Reshaping a minibinder against a pyridoxamine 5'-phosphate oxidase family protein

The target, a Mycobacteriales protein of this family or possibly one domain of it: MVRALLDVEITELLQADTVARLATIDPDGYPHVTPIWFLWTADAFHFTSYRDRPHLDRIHADPRVGLVIDIEDELRADGERPNRQVRVTGDAVLTPDTDYLWTDRIRAKYLGAAGDRPRNRERILITVRPREIVAVASV

The starting binder, 67 residues long: GIDESKLSPEAKYALKYFQKMFNLSDSVLKQVKSIEAESPEIAKVEMESGLVYVLDLDDTDSQVKVK

Predicted complex (target, then binder):
Amino acid sequence: MVRALLDVEITELLQADTVARLATIDPDGYPHVTPIWFLWTADAFHFTSYRDRPHLDRIHADPRVGLVIDIEDELRADGERPNRQVRVTGDAVLTPDTDYLWTDRIRAKYLGAAGDRPRNRERILITVRPREIVAVASV
Amino acid sequence: GIDESKLSPEAKYALKYFQKMFNLSDSVLKQVKSIEAESPEIAKVEMESGLVYVLDLDDTDSQVKVK
Repeated sequence: MVRALLDVEITELLQADTVARLATIDPDGYPHVTPIWFLWTADAFHFTSYRDRPHLDRIHADPRVGLVIDIEDELRADGERPNRQVRVTGDAVLTPDTDYLWTDRIRAKYLGAAGDRPRNRERILITVRPREIVAVASV
Repeated sequence: GIDESKLSPEAKYALKYFQKMFNLSDSVLKQVKSIEAESPEIAKVEMESGLVYVLDLDDTDSQVKVK
């Protein structure tokens, strides 16, 4: 009931405007999961956040992260509810999101327009190059 | 419920933000009672249940203030 995704299915899922779940590790070793928008390009996952977000402090202290992106389809006549997912581990790198360049790209992906937005708060780019990827469908 | 055709451009944007940030289904969106864009950055969403969500429209991670 589980199969590997085809390359085209992986591409479609990584381009989807669904919400990623990003896992980070606190100083006590407990995982925290943040729903977050993403952009897949240049063989990496990209996320942005305001500088003051707790998950950024966690990544700064321990760059190991996990993430999942999935889509659940409608219930089929045979009673199955298909799910397609990509699960990733990797090390996150934090850099300034200068001029909100990545924030604007991510907003365009999900909202279709960047708009005239205030840029008076510092934002940080989170870049994750996959260490391991699992891409499966549950049928 | 909301009649999207009667929303201002700002309220339409806030509704789309709400949908995309929380992966909301159409059935959940039908439970929105009202949506008000207080500024370019802030919107309030009232659900039929009475819950009110305060959205920071510039966020790309899920931060929700409930009142």

The target's site combines strand residues Pro35, Ile36, Thr48, Ser49 and Tyr50 with nearby Trp37, Leu111 and Asp17, and is rich in arginine, at positions 53, 107, 117, 121 and 123. The binder meets it with its first helix and the stretch from Asp56 to Gln63. Every structure and outcome here is a computed prediction, with no affinity measurement behind it.

Each round mutates the parent sequence, meaning the best binder so far.

Q: What is the predicted binding outcome of Lys20→Arg/Asp61→Tyr/Gln63→Ser?

A: A large reduction, with no reliable pose. In the parent, helix residue Lys20 pairs with the target's Asp17, while loop residues Asp61 and Gln63 meet its Arg53. Tyrosine removes a complementary charge and adds bulk, but the blame cannot be assigned to one mutation.

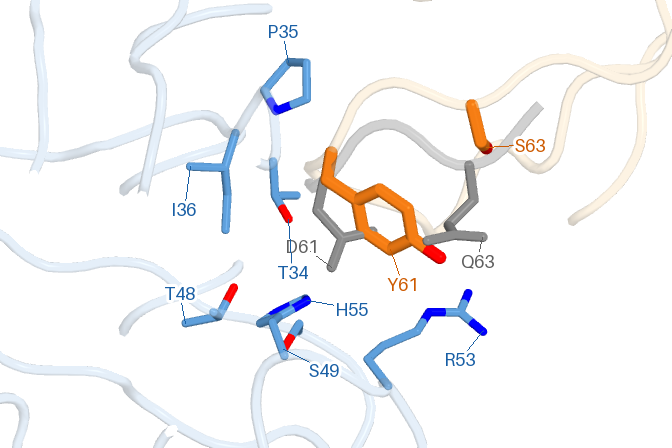
Asp61→Tyr/Gln63→Ser near the target's Ile36, Ser49, Arg53 and His55, with old side chains gray, new ones orange and target residues blue. The close-ups each come from a single predicted structure, whose polar contacts are dashed; only those that persist from model to model count as bonds in the text.

Q: Rate Thr60→Ile: helps, hurts, or neutral?

A: It hurts the prediction badly, leaving the placement uncertain. This loop threonine hydrogen-bonds to the target's Thr48 and Arg123, and pairs backbones with its Trp37. Isoleucine is similarly branched but lacks the hydroxyl, which this polar spot probably needs.

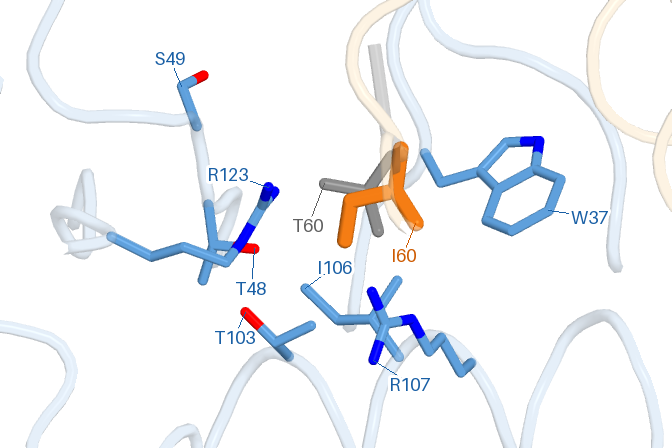
Thr60→Ile among the target's Trp37, Thr48 and Arg123.

Q: Would you kindly tell me whether Leu57→Glu binds more tightly or more loosely than the parent?

A: More loosely, the model says, and it finds no dependable pose. Leu57, in the loop, only grazes the target's Arg117, so the contacts do not explain the loss.

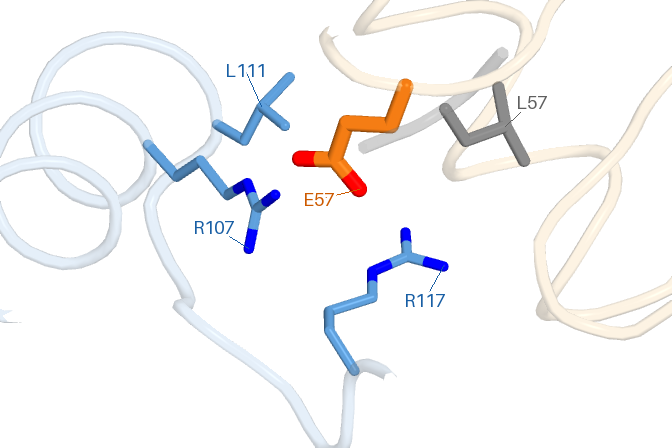
Leu57→Glu overlaid on the parent's pose, near the target's Arg107, Leu111 and Arg117.

Q: Before I put Asp58→Phe on the order sheet, does it hurt binding?

A: No, it is predicted to help, and it joins the parent sequence. The loop aspartate forms salt bridges with the target's Arg107 and Arg117. Phenylalanine gives those up but still lies against both, as aromatic rings often do with arginine. The binder's Tyr13 and Leu57 backbone gain hydrogen bonds to Arg107, while its Tyr13 and Pro40 lose contact with Arg117.

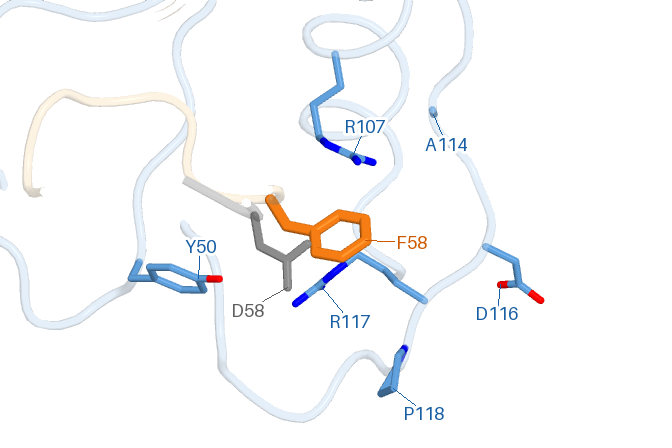
Asp58→Phe beside the target's Arg107 and Arg117.

Q: Does binding survive Ile2→Val/Phe58→Gly intact?

A: Yes, it is computed to be about the same, and the parent stays. Position 2 has no lasting target contact either way. Gly58 trades ring packing for backbone hydrogen bonds to the target's Arg107 and Arg123. The ring thus seems dispensable, and the earlier gain may owe something to removing aspartate.

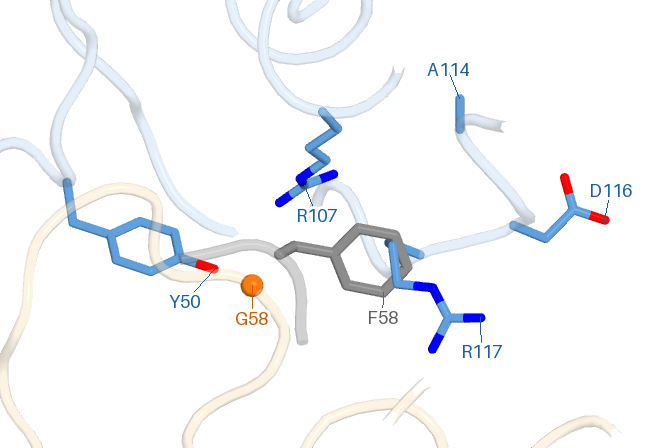
Phe58→Gly near the target's Tyr50, Arg107 and Arg117.

Q: What is the binding outcome of Lys20→Tyr/Asp59→Gly?

A: A steep predicted reduction, without a trustworthy pose. Lys20 pairs with the target's Asp17, and loop residue Asp59 with its Arg53. Neither replacement is charged, so either lost salt bridge could be responsible.

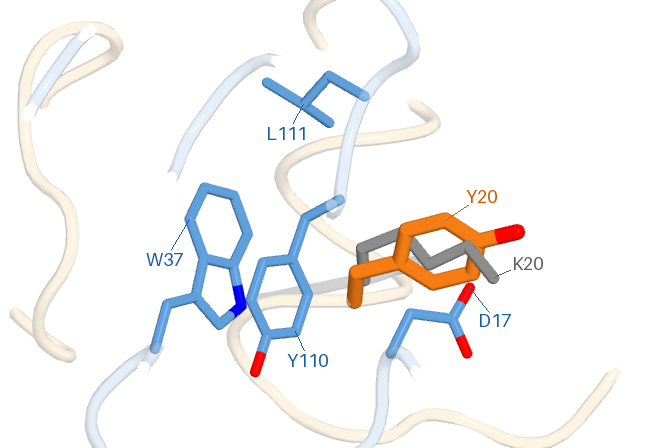
Lys20→Tyr near the target's Asp17, Trp37 and Tyr110.

Q: Rate Tyr13→Phe/Met21→Trp/Asp61→Glu: helps, hurts, or neutral?

A: It hurts greatly in the model. On the helix, Phe13 loses tyrosine's hydrogen bond to the target's Arg107, and Trp21 spreads from the target's Trp37 onto Pro35 and Ile36. Glu61 keeps the salt bridge to the target's Arg53 and adds Arg123, but no longer hydrogen-bonds to Ser49. The binder's Lys20 also loses its backbone hydrogen bond to Trp37. Larger side chains may touch more while fitting less well.

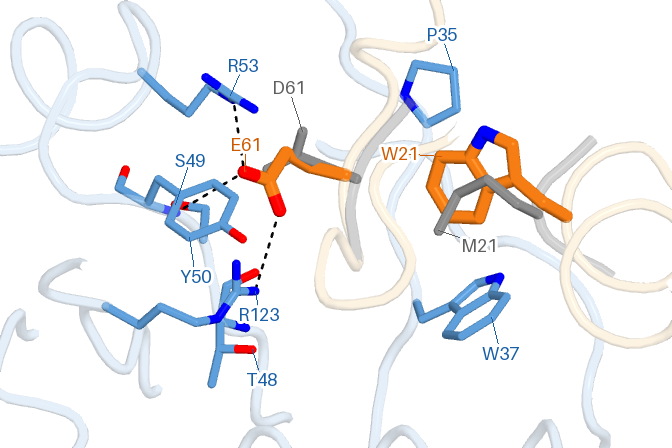
Asp61→Glu/Met21→Trp among the target's Pro35, Trp37, Ser49, Arg53 and Arg123.

Q: Could you tell me whether Gln63→Asn binds more tightly or more loosely than the parent?

A: Neither; it is expected to bind about as well, so glutamine stays. Both amides rest against the target's Arg53, apparently with little regard to length.

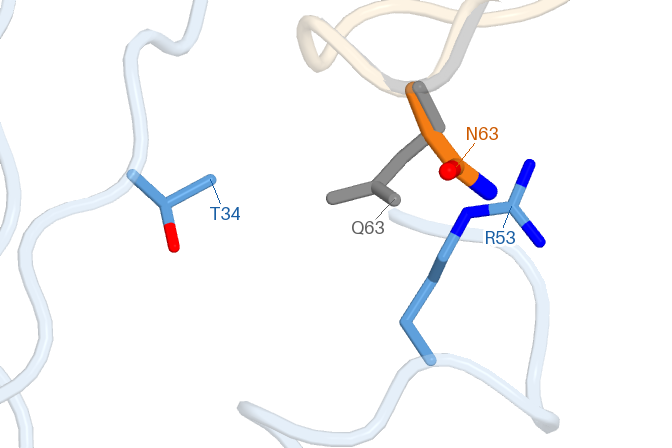
Gln63→Asn beside the target's Thr34 and Arg53.

Q: Before I order Glu41→Lys/Thr60→Ile/Asp61→Asn, does it hurt binding?

A: Yes, predicted binding suffers severely, and no clear pose emerges. Loop residue Glu41 only brushes the target's Arg117, but Asn61 gives up the charge facing its Arg53, and Ile60 again removes the hydroxyl. That mutation was very costly alone, so we learn little about the others.

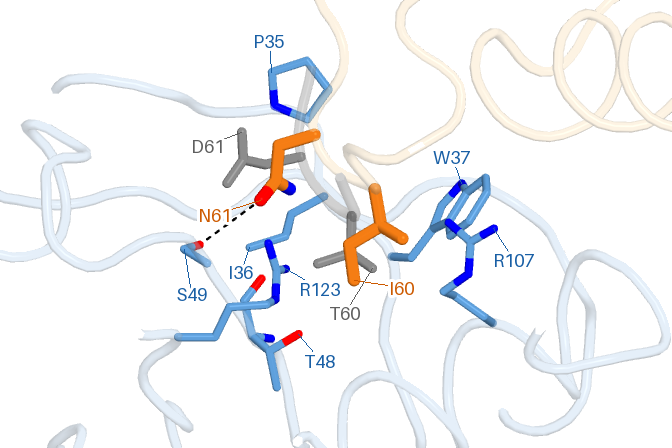
Thr60→Ile/Asp61→Asn near the target's Trp37, Thr48, Ser49 and Arg123.

Q: Does binding survive Tyr13→Arg/Met21→Ile/Ser62→Asp intact?

A: No, it weakens sharply in the prediction, with the pose unresolved. In the parent, Tyr13 touches the target's Arg107 and Leu111, Met21 its Trp37, and loop residue Ser62 pairs backbones with its Pro35. Arg13 could repel Arg107, though any of these mutations might contribute.

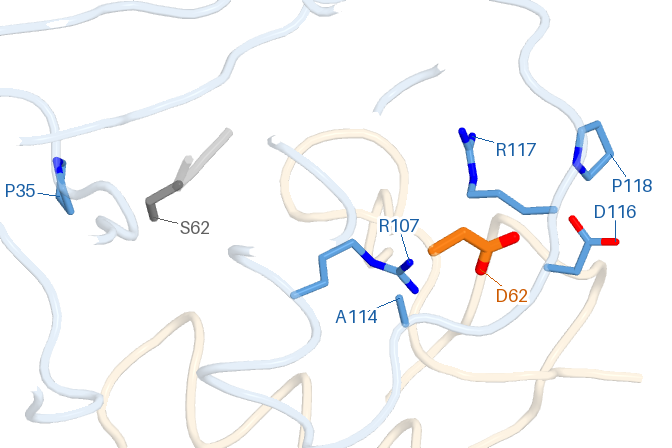
Ser62→Asp overlaid on the parent's pose, with the target's Pro35, Arg107 and Arg117.

Q: What is the binding outcome of Leu51→Pro/Ser62→Gly?

A: A predicted improvement, and both mutations carry forward. Position 51, in the binder's third strand, has no lasting target contact before or after. Gly62 loses serine's backbone hydrogen bond to the target's Pro35 and now only skims it. The contacts do not account for the gain.

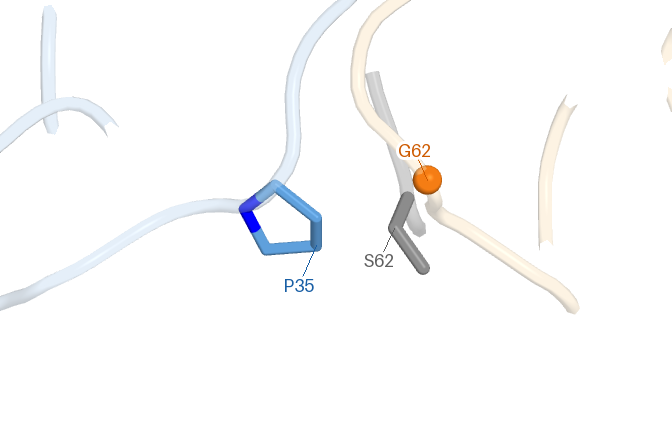
Ser62→Gly next to the target's Pro35.

Q: Rate Asn23→Ser/Asp56→Ile: helps, hurts, or neutral?

A: It hurts heavily, by prediction, and the binder cannot be placed reliably. Loop residue Asn23 hardly reaches the target's Val19, whereas strand residue Asp56 hydrogen-bonds to its Tyr50 and pairs with its Arg121. Isoleucine can do neither, making it the likelier cause.

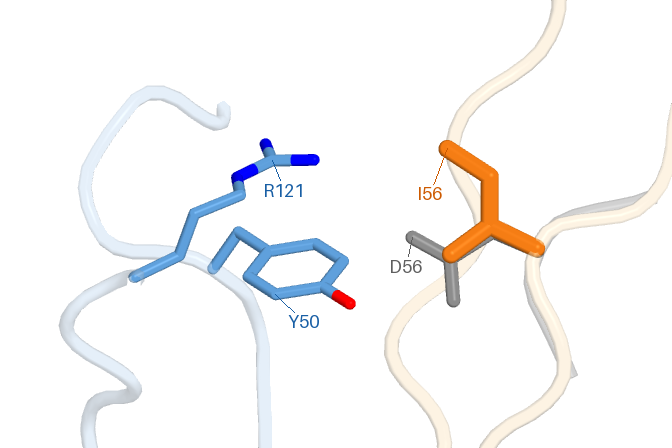
Asp56→Ile overlaid on the parent's pose, beside the target's Tyr50 and Arg121.

Q: Would you tell me whether Asp56→Pro/Leu57→Ile binds more tightly or more loosely than the parent?

A: Much more loosely, in the model. Ile57 keeps the backbone hydrogen bond to the target's Arg107, but Pro56 lets go of its Tyr50 and Arg121. The binder's Phe58 also loses a backbone hydrogen bond to the target's Arg123, although Gly62 gains one with Pro35. Suspicion again falls on the missing aspartate.

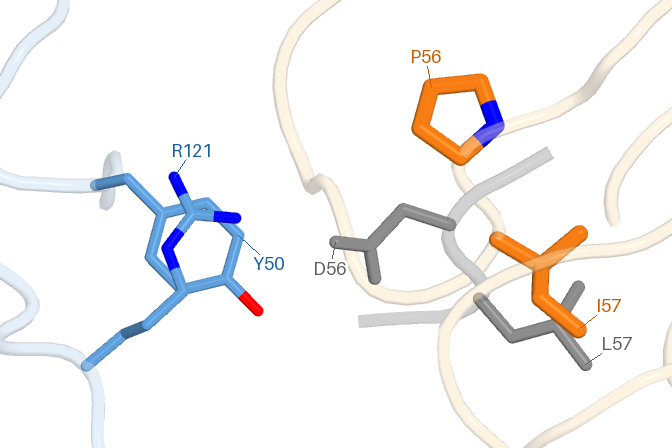
Asp56→Pro/Leu57→Ile near the target's Tyr50 and Arg121.

Q: Before Tyr13→Thr/Ala37→Ile/Lys44→Thr goes on the order sheet, does it hurt binding?

A: No, it is predicted to help, and this becomes the parent sequence. Tyr13 hydrogen-bonds to the target's Arg107 and Ala113 backbone and leans on Leu111; threonine retains only a light touch on Leu111. Binder strand positions 37 and 44 stay clear of steady contact. Threonine and isoleucine suit strands and might steady the fold, but the contacts offer no explanation.

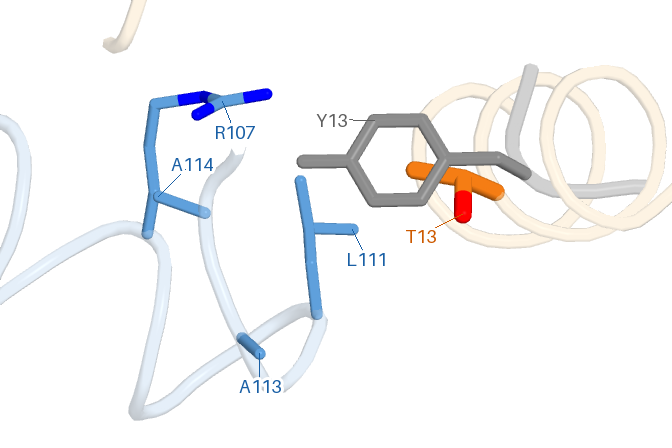
Tyr13→Thr near the target's Arg107, Leu111 and Ala113.

Q: Does binding survive Lys20→Phe/Gln63→Arg intact?

A: No, the computed loss is large. Phe20 abandons the target's Asp17 and Trp37 for Tyr110, forfeiting a salt bridge. Arg63 still lies against the target's Arg53, but now brings positive charges together. Both changes plausibly cost something.

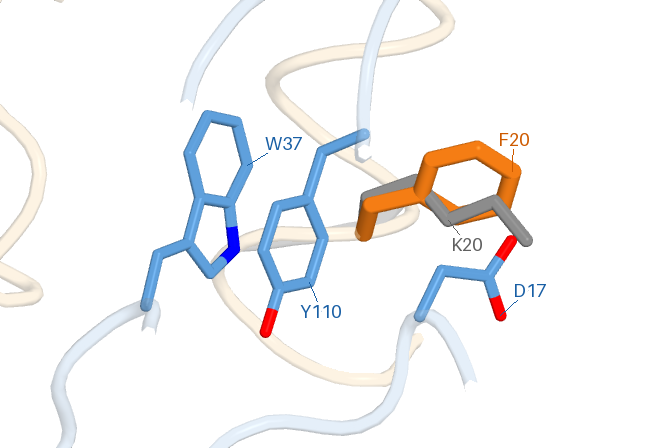
Lys20→Phe among the target's Asp17, Trp37 and Tyr110.

Q: What is the binding outcome of Phe58→Ala/Asp59→Ser?

A: A major predicted reduction. Ala58 keeps the backbone hydrogen bond to the target's Arg123 but loses the ring's packing against Tyr100, Arg107 and Arg117. Ser59 loses the salt bridge to the target's Arg53 and most contact with Tyr50. Since an earlier parent tolerated Gly58, position 59 is the stronger suspect.

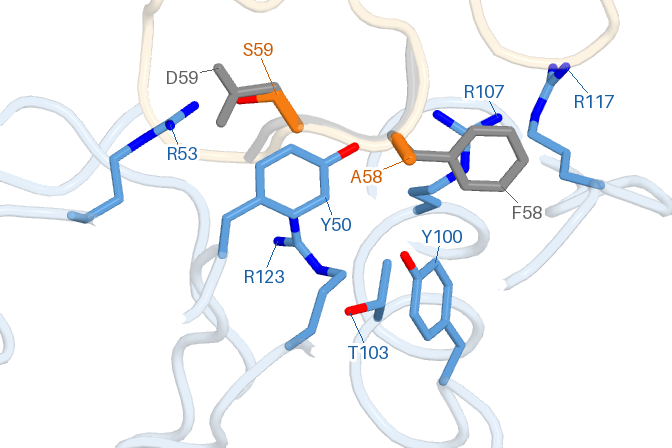
Phe58→Ala/Asp59→Ser near the target's Tyr50, Arg53, Tyr100, Arg107 and Arg117.

Q: Rate Asp61→Gly: helps, hurts, or neutral?

A: It hurts predicted binding. Aspartate fits against the target's Ile36 and His55, hydrogen-bonds to Ser49 and pairs with Arg53. Glycine merely grazes the target's Thr34, Pro35 and Ile36. This lone mutation shows that the side chain contributes, probably through both charge and fit.

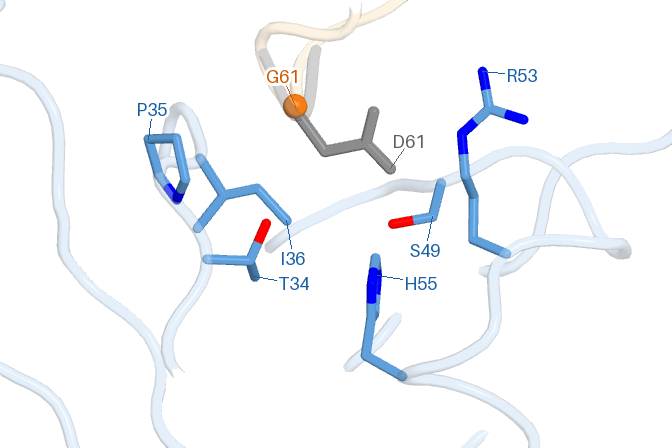
Asp61→Gly among the target's Ile36, Ser49, Arg53 and His55.

Q: Would you kindly say whether Lys16→Ala/Met21→Glu/Leu57→Met binds more tightly or more loosely than the parent?

A: Far more loosely, the prediction says, with no convincing pose. Helix residues Lys16 and Met21 cover the target's Leu111 and Trp37, while Leu57 meets its Arg107 through the backbone. Trimming one side chain and charging another may spoil that hydrophobic patch, though none is tested alone.

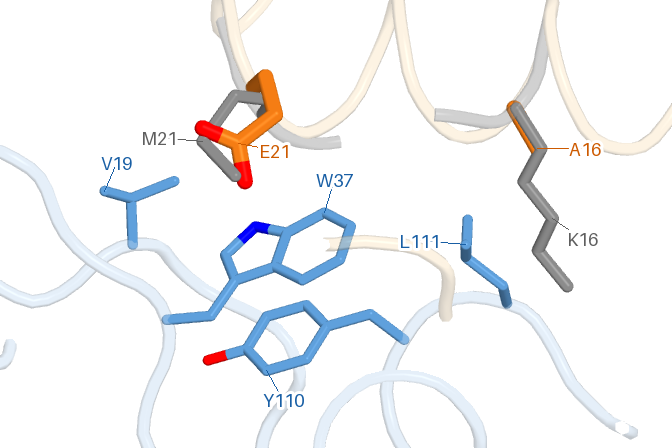
Lys16→Ala/Met21→Glu overlaid on the parent's pose, near the target's Trp37, Tyr110 and Leu111.

Q: Before I order Asp59→Glu, does it hurt binding?

A: Yes, predicted binding falls drastically, and the pose becomes uncertain. Aspartate sits against the target's Tyr50 while pairing with its Arg53. Glutamate has the same charge and one more carbon, suggesting that reach matters as well as charge.

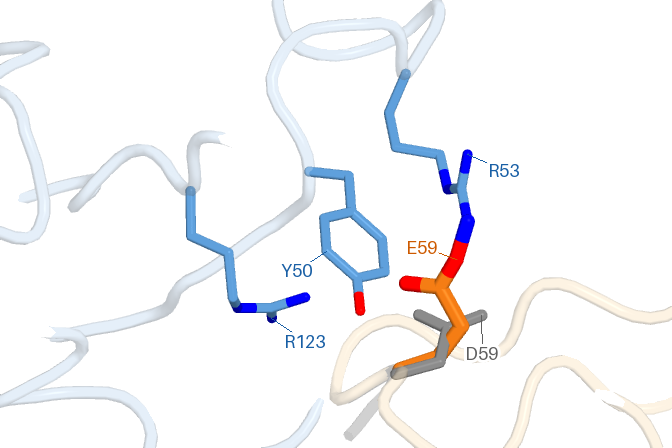
Asp59→Glu near the target's Tyr50, Arg53 and Arg123.

The best design carries Tyr13→Thr/Ala37→Ile/Lys44→Thr/Leu51→Pro/Asp58→Phe/Ser62→Gly. It is predicted to bind far better than the start, with a confidently modelled interface.

Its sequence is: GIDESKLSPEAKTALKYFQKMFNLSDSVLKQVKSIEIESPEIATVEMESGPVYVLDLFDTDGQVKVK

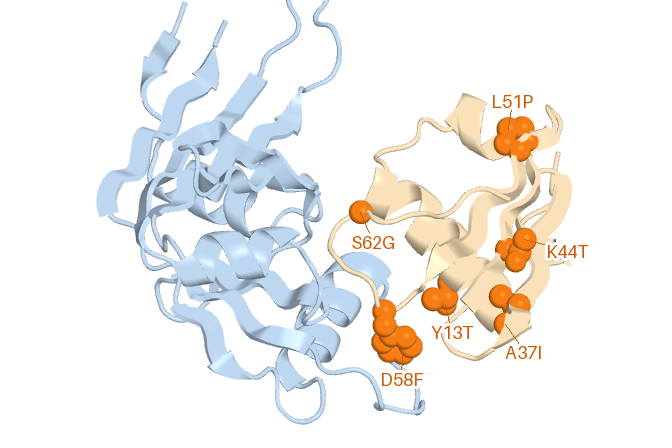
The whole final complex, with the target pale blue, the binder pale orange and side chains that differ from the start as orange spheres.

What does this target want? The predictions favor short, polar side chains at the heart of the binder's loop: Asp59 and Asp61 facing the target's Arg53, and Thr60 offering a hydroxyl to its Thr48 and Arg123. Single mutations support each of these. Binder position 58 prefers phenylalanine to aspartate despite the surrounding arginines, with glycine apparently serving too, and position 63 accepts either amide.

Combined mutations suggest, less firmly, keeping the binder's Asp56 for the target's Tyr50 and Arg121, Lys20 for its Asp17, and Lys16 and Met21 over its Leu111 and Trp37. The binder's Tyr17 also covers that patch but is untested. Small residues are acceptable at binder positions 13 and 62.

The predictions disfavor lengthening Asp59, removing Thr60's hydroxyl, stripping Asp61's side chain and putting glutamate at position 57, and they hint against placing a positive charge beside the target's Arg53.